# Mutating a minibinder against a GyrI-like protein

The target is a GyrI-like domain-containing protein from Bifidobacterium breve.

Target sequence: MIACRWNWQKKTLRAGRYAVFTHRGTLGNLYKTYQYIFGTWLQTTREELDDREDFEVYEHEILSFDDPDNEVKIFIPIK

Starting binder: GPPVPPERLDAPLEAIAVVVDLDEPYNPADYPEEVQKALDAARREAIELRREYGRPVVVVFRVRRLPPQ

Backbone model:
């Protein structure tokens, strides 16, 4: 029972304010960064989430999923 | 890592996007293993698209609905 589907397309991400979190490390550890964002940061921030999509940015080429030097930026829309 | 100050996108960002539809709330660390595998598969697709097209790729999360509490 999977509650996750995906496909790819060209898309325009909306301008505005974002809380931006930089993940450095293997991508298998992204869940830890999300755990911080939604479990700690969201519970203590004064920012309000906006009705725009969350996204991860793969700006640099990633040679391996498990590379400890990978960098991915996570954008959480805020009002 | 620790949070950074808010950033502003001054203009819309056009990107190749892997769009992921989720039924779950804002605690991704509690996703079942099969959901985590699907997220990693979407991320692997983003890696391949980045390599293929030579430009930034995004993974976009769309929360379609909240399940009952």
């Amino acid at each position: 029972m999977i509650a996750c589907r995906w496909n790819w397309q060209k898309k325009t991400l909306r301008a505005g304010r974002y809380a931006v979190f930089t993940h450095r490390g293997t991508l298998g550890n992204l869940y830890k960064t999300y755990q911080y964002i939604f479990g700690t940061w969201l519970q203590t921030t004064r920012e309000e989430l906006d009705d725009r999509e969350d996204f991860e940015v793969y700006e640099h080429e990633i040679l391996s999923f498990d590379d400890p030097d990978n960098e991915v930026k996570i954008f959480i829309p805020i009002k | 890592g620790p949070p950074v100050p808010p950033e502003r996108l001054d203009a819309p960002l056009e990107a190749i996007a892997v769009v992921v539809d989720l039924d779950e709330p804002y605690n991704p660390a509690d996703y079942p293993e099969e959901v985590q595998k699907a997220l990693d598969a979407a991320r692997r697709e983003a890696i391949e698209l980045r390599r293929e097209y030579g430009r930034p790729v995004v993974v976009v999360f769309r929360v379609r609905r909240l399940p009952p509490q």

All structures and binding effects described here come from computation, not experiment.

## Mutant 1

Q: The binder's Glu7 pairs backbones with target Tyr18 and touches Val20, while its helical Ala38 meets target Cys4. What do Glu7→Val and Ala38→Val do?

A: The mutant is predicted to bind better and becomes the incumbent. Val7 keeps the old contacts, and Val38 also reaches target Arg5. Valine's liking for strands and its greater bulk than alanine may both help.

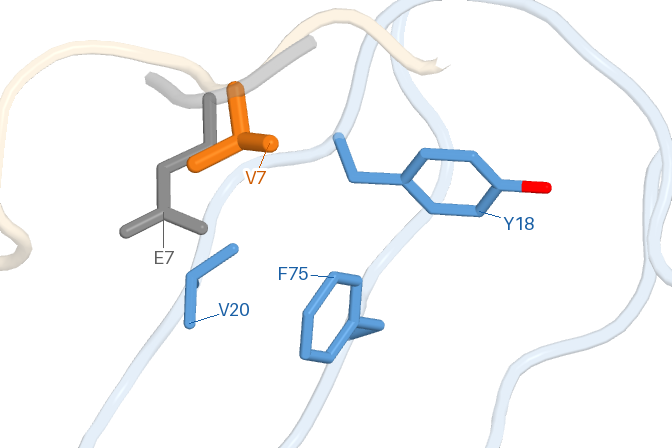
Glu7→Val beside target Tyr18, Val20 and Phe75, with the old side chain gray, the new one orange and the target blue. In every panel, a dashed line is a polar contact in that particular model; the discussion ignores those that don't recur across predictions.

## Mutant 2

Q: Binder Pro12, in a loop, rests on target Thr12. What if Pro12→Asp accompanies Val38→Ala, reversing the change beside target Cys4 and Arg5?

A: Predicted binding is about the same, so the incumbent stays. Asp12 adds a salt bridge to target Arg14 and a hydrogen bond to Ala15's backbone, while Ala38 loses target Arg5. Gain and loss may cancel.

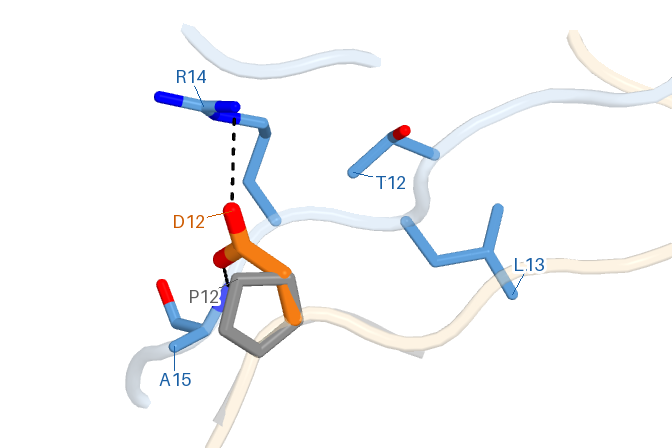
Pro12→Asp with target Thr12, Leu13, Arg14 and Ala15.

## Mutant 3

Q: Binder Leu13 pairs and packs with the target's own Leu13, and binder Ala29 touches target Gln35. How do Leu13→Ala and Ala29→Val fare?

A: They are predicted to impair binding. Ala13 retains only the backbone pairing, and Val29 hardly reaches target Gln35. Alanine's weaker preference for strands may contribute.

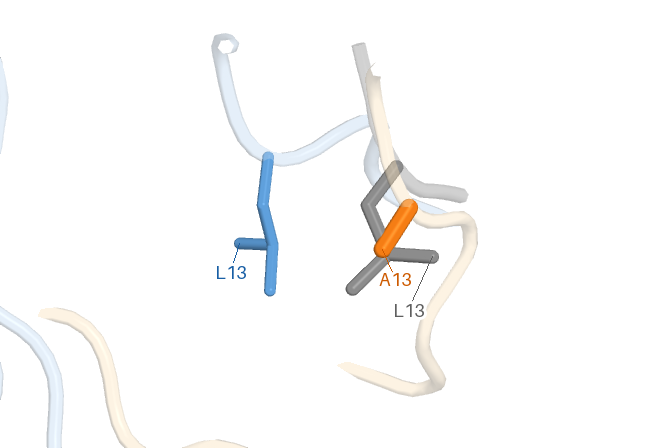
Leu13→Ala opposite target Leu13.

## Mutant 4

Q: Binder Pro6 touches target Ile78, Leu13 faces target Leu13, and Phe61 lies against target Asp54 and Glu56. What follows from Pro6→Leu, Leu13→Val and Phe61→Ile?

A: This mutant is more likely to bind, by the model, and takes over as incumbent. Leu6 meets target Ala19, binder Pro5 pairs with target Val20, and binder Val4 reaches target Phe21 and Trp41. Val13 and Ile61 keep only backbone bonds, so their predecessors' packing seems dispensable. Better strand formation could explain the gain, though no mutation is isolated.

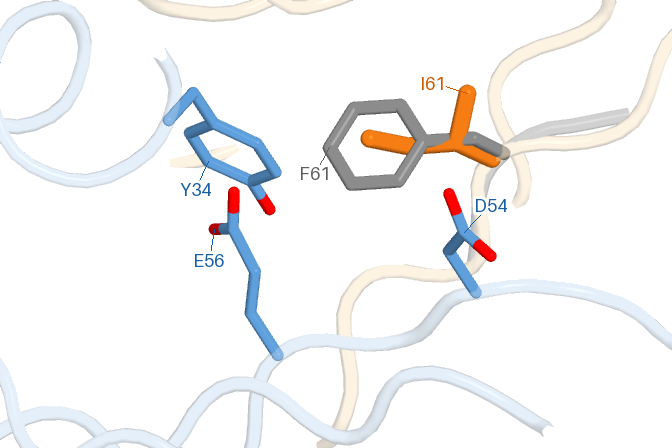
Phe61→Ile near target Tyr34, Asp54 and Glu56.

## Mutant 5

Q: Binder Pro12 still touches target Thr12, and Asp21 pairs with target Arg5. What about Pro12→Asp with Asp21→Tyr?

A: Binding is predicted to worsen, although Asp12 again forms its salt bridge to target Arg14 and Tyr21 packs against target Arg5. Removing a negative charge near that arginine may cost more than the ring supplies.

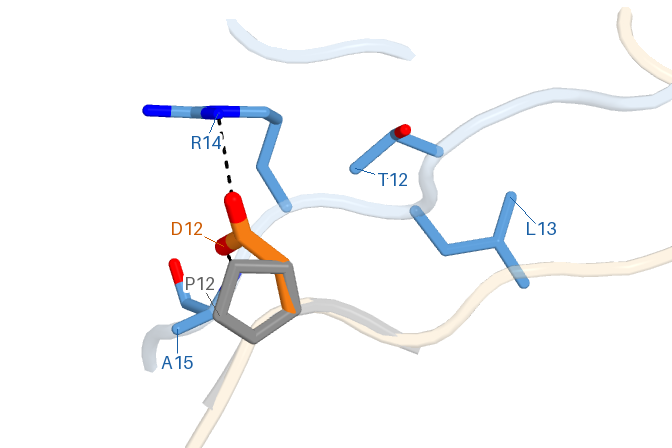
Pro12→Asp beside target Thr12, Arg14 and Ala15.

## Mutant 6

Q: Binder Arg8 grazes target Gly16 and Arg17, Leu22 touches target Cys4, and Ile47 nestles among target Leu27, Tyr58, Ile62 and Phe65. What do Arg8→Asp, Leu22→Ala and Ile47→Leu bring?

A: The mutant is predicted to bind far worse. Asp8 remains peripheral, and Ala22 scarcely reaches the target. Leu47 keeps the same partners, but binder Arg51 loses its bonds to target Glu61 and Ile62, suggesting that leucine's shape disturbs the helix's fit.

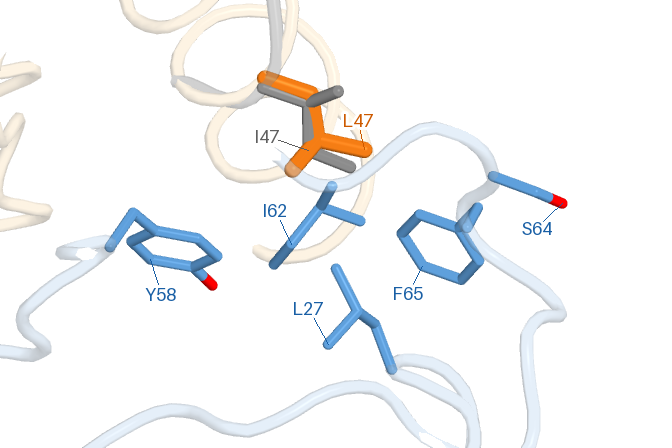
Ile47→Leu among target Leu27, Tyr58, Ile62 and Phe65.

## Mutant 7

Q: Binder Leu9 contacts target Gly16 and Tyr18, and Ala29 touches target Gln35. Binder Arg43 lies against target Leu30 and Tyr58 and forms a salt bridge with Glu56. What happens with Leu9→Glu, Ala29→Leu and Arg43→Pro?

A: The mutant is much less likely to bind, by the model, which cannot place it reliably. Proline probably disrupts the helix, and glutamate is a poor substitute for leucine against an aromatic ring.

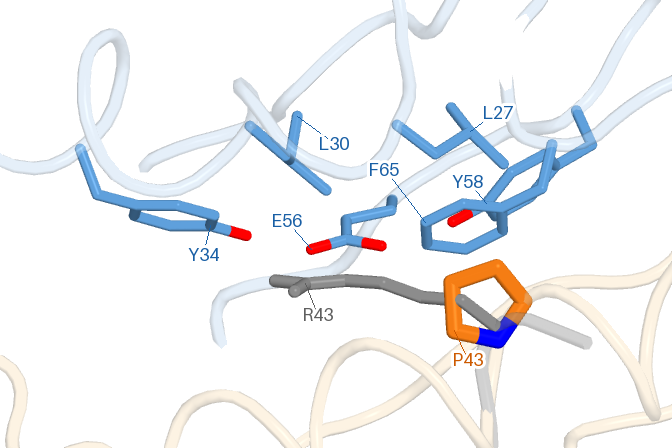
Arg43→Pro with target Leu30, Glu56 and Tyr58.

## Mutant 8

Q: Binder Leu6 touches target Ala19, Val13 pairs with target Leu13, and Ala46 faces target Tyr58. How do Leu6→Glu, Val13→Ala and Ala46→Leu compare?

A: They are predicted to impair binding greatly. Glu6 forms a salt bridge with target Arg17 but also approaches the like-charged Glu47. Ala13 stays paired. Leu46 still meets target Tyr58, while binder Arg43 loses that ring, perhaps through crowding.

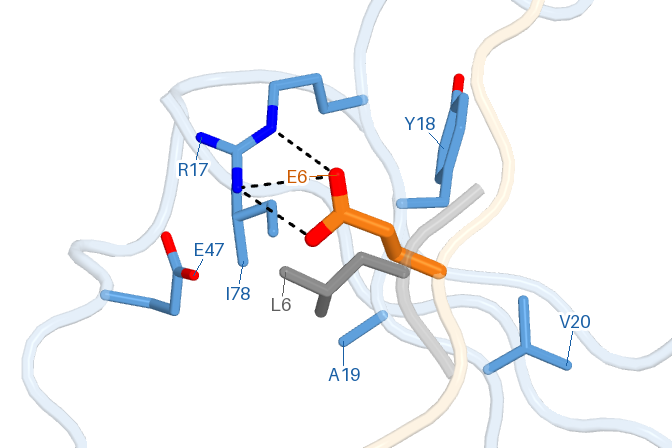
Leu6→Glu near target Arg17, Ala19 and Glu47.

## Mutant 9

Q: Binder Pro12 touches target Thr12, Ala42 faces target Trp6, and Val58 sits among target Leu13, Phe55 and Val57. What comes of Pro12→Lys, Ala42→Val and Val58→Lys?

A: Far worse binding is predicted, though each new residue keeps its neighbours. Lys58 brings charge into a hydrophobic patch, a likely penalty, and branched Val42 may suit the helix poorly.

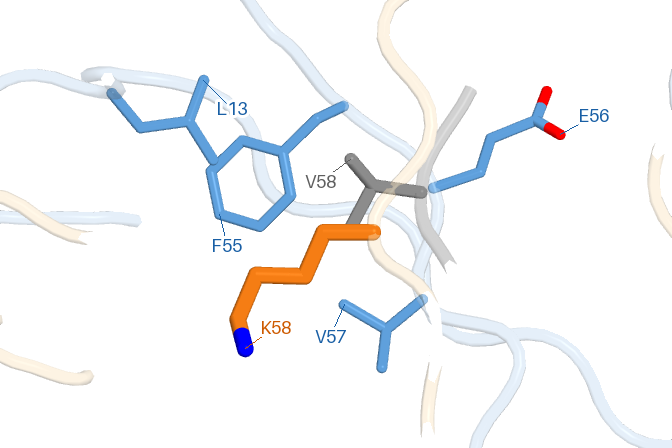
Val58→Lys among target Leu13, Phe55 and Val57.

## Mutant 10

Q: Binder Val13 and Asp21 pair with target Leu13 and Arg5. Binder Arg50 hydrogen-bonds to target Glu59's backbone and lies along His60 and Glu61. What do Val13→Arg, Asp21→Asn and Arg50→Lys do?

A: The mutant is predicted to bind worse. Arg13 stays paired, but Asn21 does not, and Lys50 loses both the hydrogen bond and target Glu61. Lysine apparently cannot replace arginine's broad, hydrogen-bonding tip.

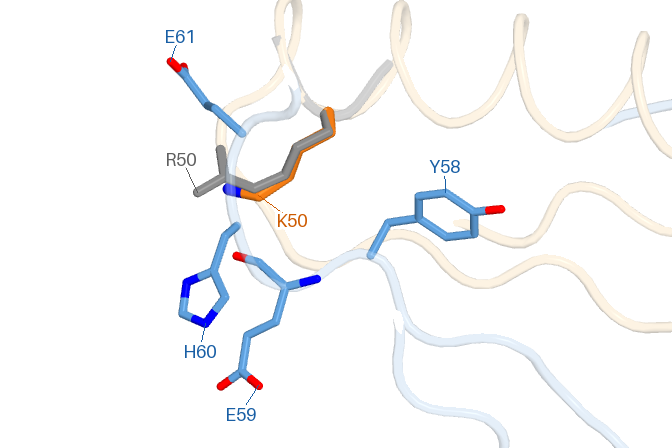
Arg50→Lys beside target Glu59, His60 and Glu61.

## Mutant 11

Q: Binder Val7 touches target Val20, Ala15 contacts target Lys11 and Leu13, and Tyr53 rests on target Trp8. What about Val7→Ile, Ala15→Ile and Tyr53→Ile?

A: By the model, this mutant is less likely to bind. Ile7 and Ile15 preserve their contacts, but Ile53 leaves target Trp8, and binder Ile61 unpairs from target Asp54. These losses may account for the decline.

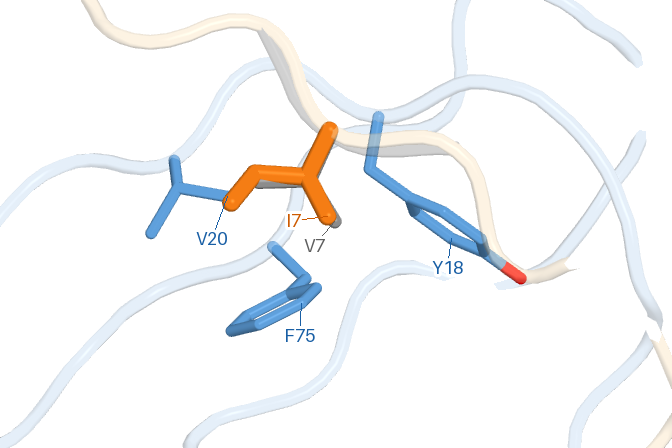
Val7→Ile with target Tyr18, Val20 and Phe75.

## Mutant 12

Q: Binder Val7 contacts target Tyr18 and Val20, while Glu45 touches target Trp6. How do Val7→Lys and Glu45→Trp fare?

A: The pair is predicted to impair binding. Lys7 stays paired but trades target Val20 for Phe75, and Trp45 spreads across target Trp6, Asn7 and Trp8. That wider contact may not offset a charge placed among nonpolar residues.

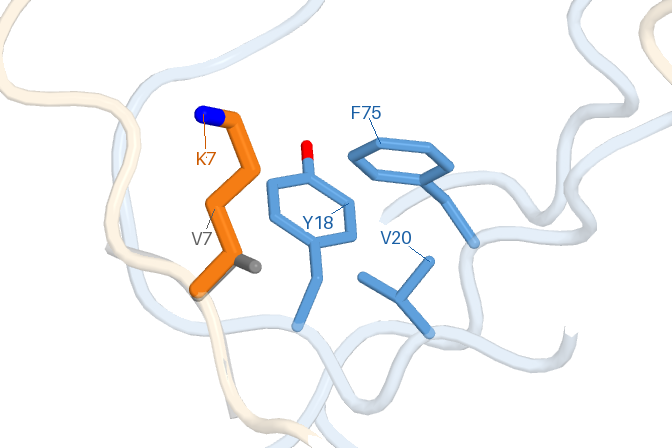
Val7→Lys near target Tyr18, Val20 and Phe75.

## Mutant 13

Q: Binder Ala42 faces target Trp6, and Arg50 bonds to target Glu59. What follows from Ala42→Phe with Arg50→Lys?

A: The mutant is predicted to bind much worse. Phe42 additionally reaches target Cys4, and Lys50 again lacks the hydrogen bond. The drop exceeds that of mutant 10, which also has Lys50. Together with mutant 9, this suggests that position 42 has little spare room.

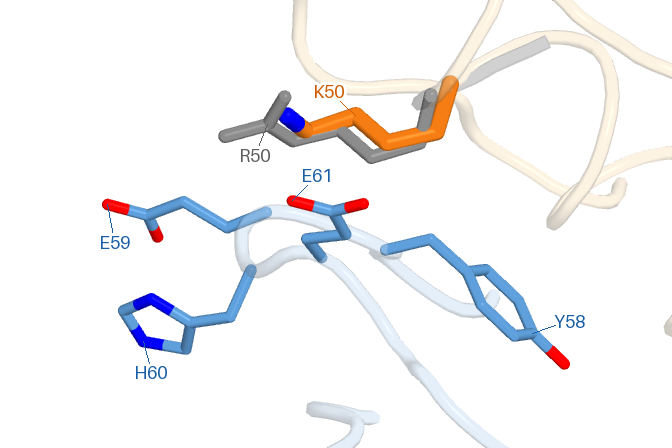
Arg50→Lys along target Glu59, His60 and Glu61.

## Mutant 14

Q: Binder Leu22 touches target Cys4, and Val57 pairs with target Tyr58. What do Leu22→Ala and Val57→Ala bring?

A: Worse binding is predicted. Ala22 only brushes the target. Ala57 stays paired, but neighbouring binder Val58 loses target Val57, perhaps because the strand is less well supported.

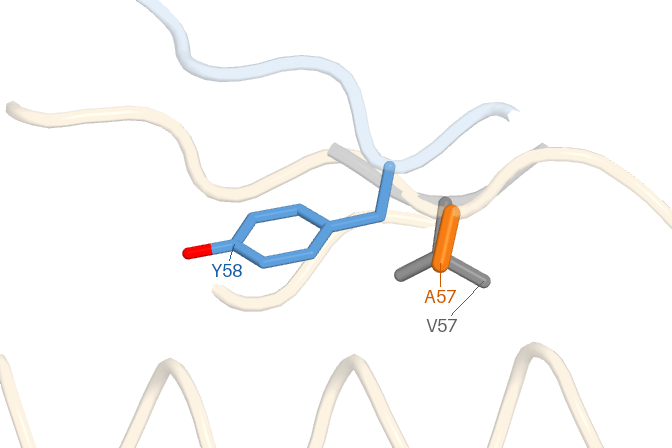
Val57→Ala opposite target Tyr58.

## Mutant 15

Q: Binder Val7 pairs with target Tyr18 and touches Val20, and binder Val57 pairs with target Tyr58. What happens with Val7→Ser and Val57→Ile?

A: The model makes this mutant less likely to bind. Both backbone pairings survive, but Ser7 loses target Val20, plausibly because it is too small and polar. The contacts reveal no effect of Ile57.

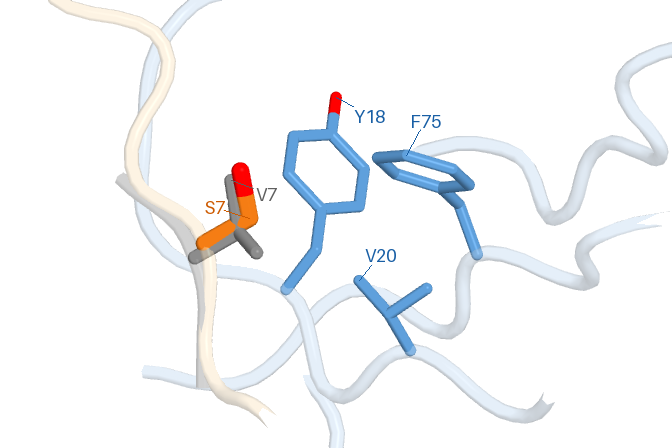
Val7→Ser beside target Tyr18, Val20 and Phe75.

## Mutant 16

Q: Binder Arg43 contacts target Leu30, Glu56 and Tyr58, Leu49 touches target Trp8, and Val57 pairs with target Tyr58. What about Arg43→Leu, Leu49→Arg and Val57→Lys?

A: These are predicted to impair binding severely. The binder shifts, none of the new residues holds a stable target contact, and binder Ile47 loses target Leu27 and Phe65. Giving up a salt bridge while charging nonpolar positions probably unseats the helix.

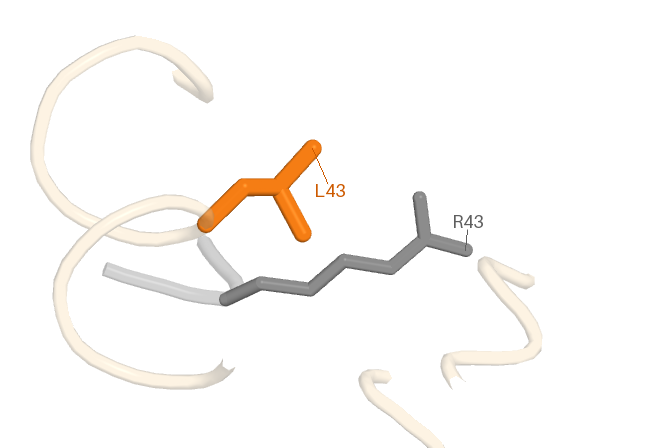
Arg43→Leu, with the old binder overlaid on the new pose and no target residue near enough to draw.

## Mutant 17

Q: Binder Asp10 grazes target Ala15, Arg50 bonds to target Glu59, and Arg62 touches target Glu53 near the like-charged Lys11. How do Asp10→Glu, Arg50→Val and Arg62→Phe fare?

A: The mutant is predicted to bind worse. Glu10 stays peripheral and Phe62 removes the charge conflict, but Val50 cannot form the hydrogen bond, and binder Arg51 loses its salt bridge to target Glu61. The polar losses probably dominate.

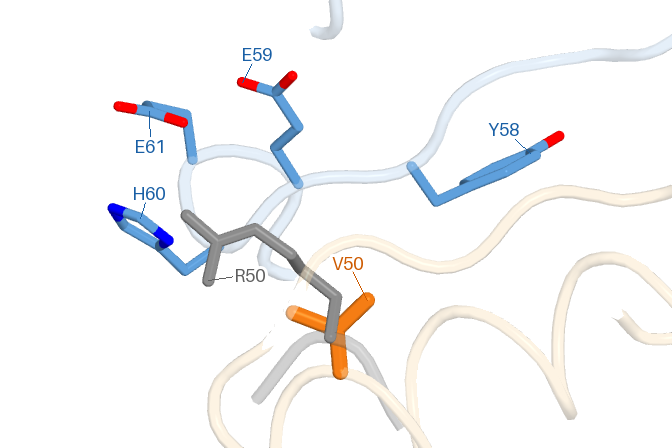
Arg50→Val with target Tyr58, Glu59, His60 and Glu61.

## What the predictions favor

The best design is mutant 4, which carries Pro6→Leu, Glu7→Val, Leu13→Val, Ala38→Val and Phe61→Ile and is predicted to bind better than the start.

Final binder: GPPVPLVRLDAPVEAIAVVVDLDEPYNPADYPEEVQKVLDAARREAIELRREYGRPVVVVIRVRRLPPQ

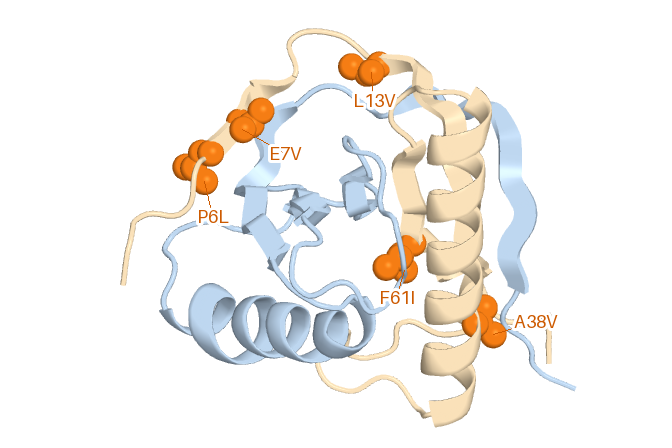
The final complex, with the target pale blue, the binder pale orange and the changed side chains as orange spheres.

Because the mutations come in groups, preferences at single positions are inferences. The predictions favor a binder that pairs backbones with target Arg5 to Val20 and Asp54 to Tyr58. Strand-friendly, nonpolar side chains suit these segments: valine at binder positions 7, 13, 57 and 58, and isoleucine at 61. Binder Leu6, Leu9 and Leu22 add hydrophobic packing.

On the binder's helix, the predictions favor small Ala42 and Ala46 against target Trp6 and Tyr58, Ile47 in the hydrophobic patch around target Leu27 and Phe65, and Leu49 and Tyr53 against target Trp8. Binder Arg43, Arg50 and Arg51 supply polar bonds to target Glu56, Glu59 and Glu61.

The changes to avoid are proline within the helix, bulk at binder positions 42 and 46, charge against hydrophobic patches, and replacement of Arg43 or Arg50. An added salt bridge or a broader contact does not guarantee better predicted binding.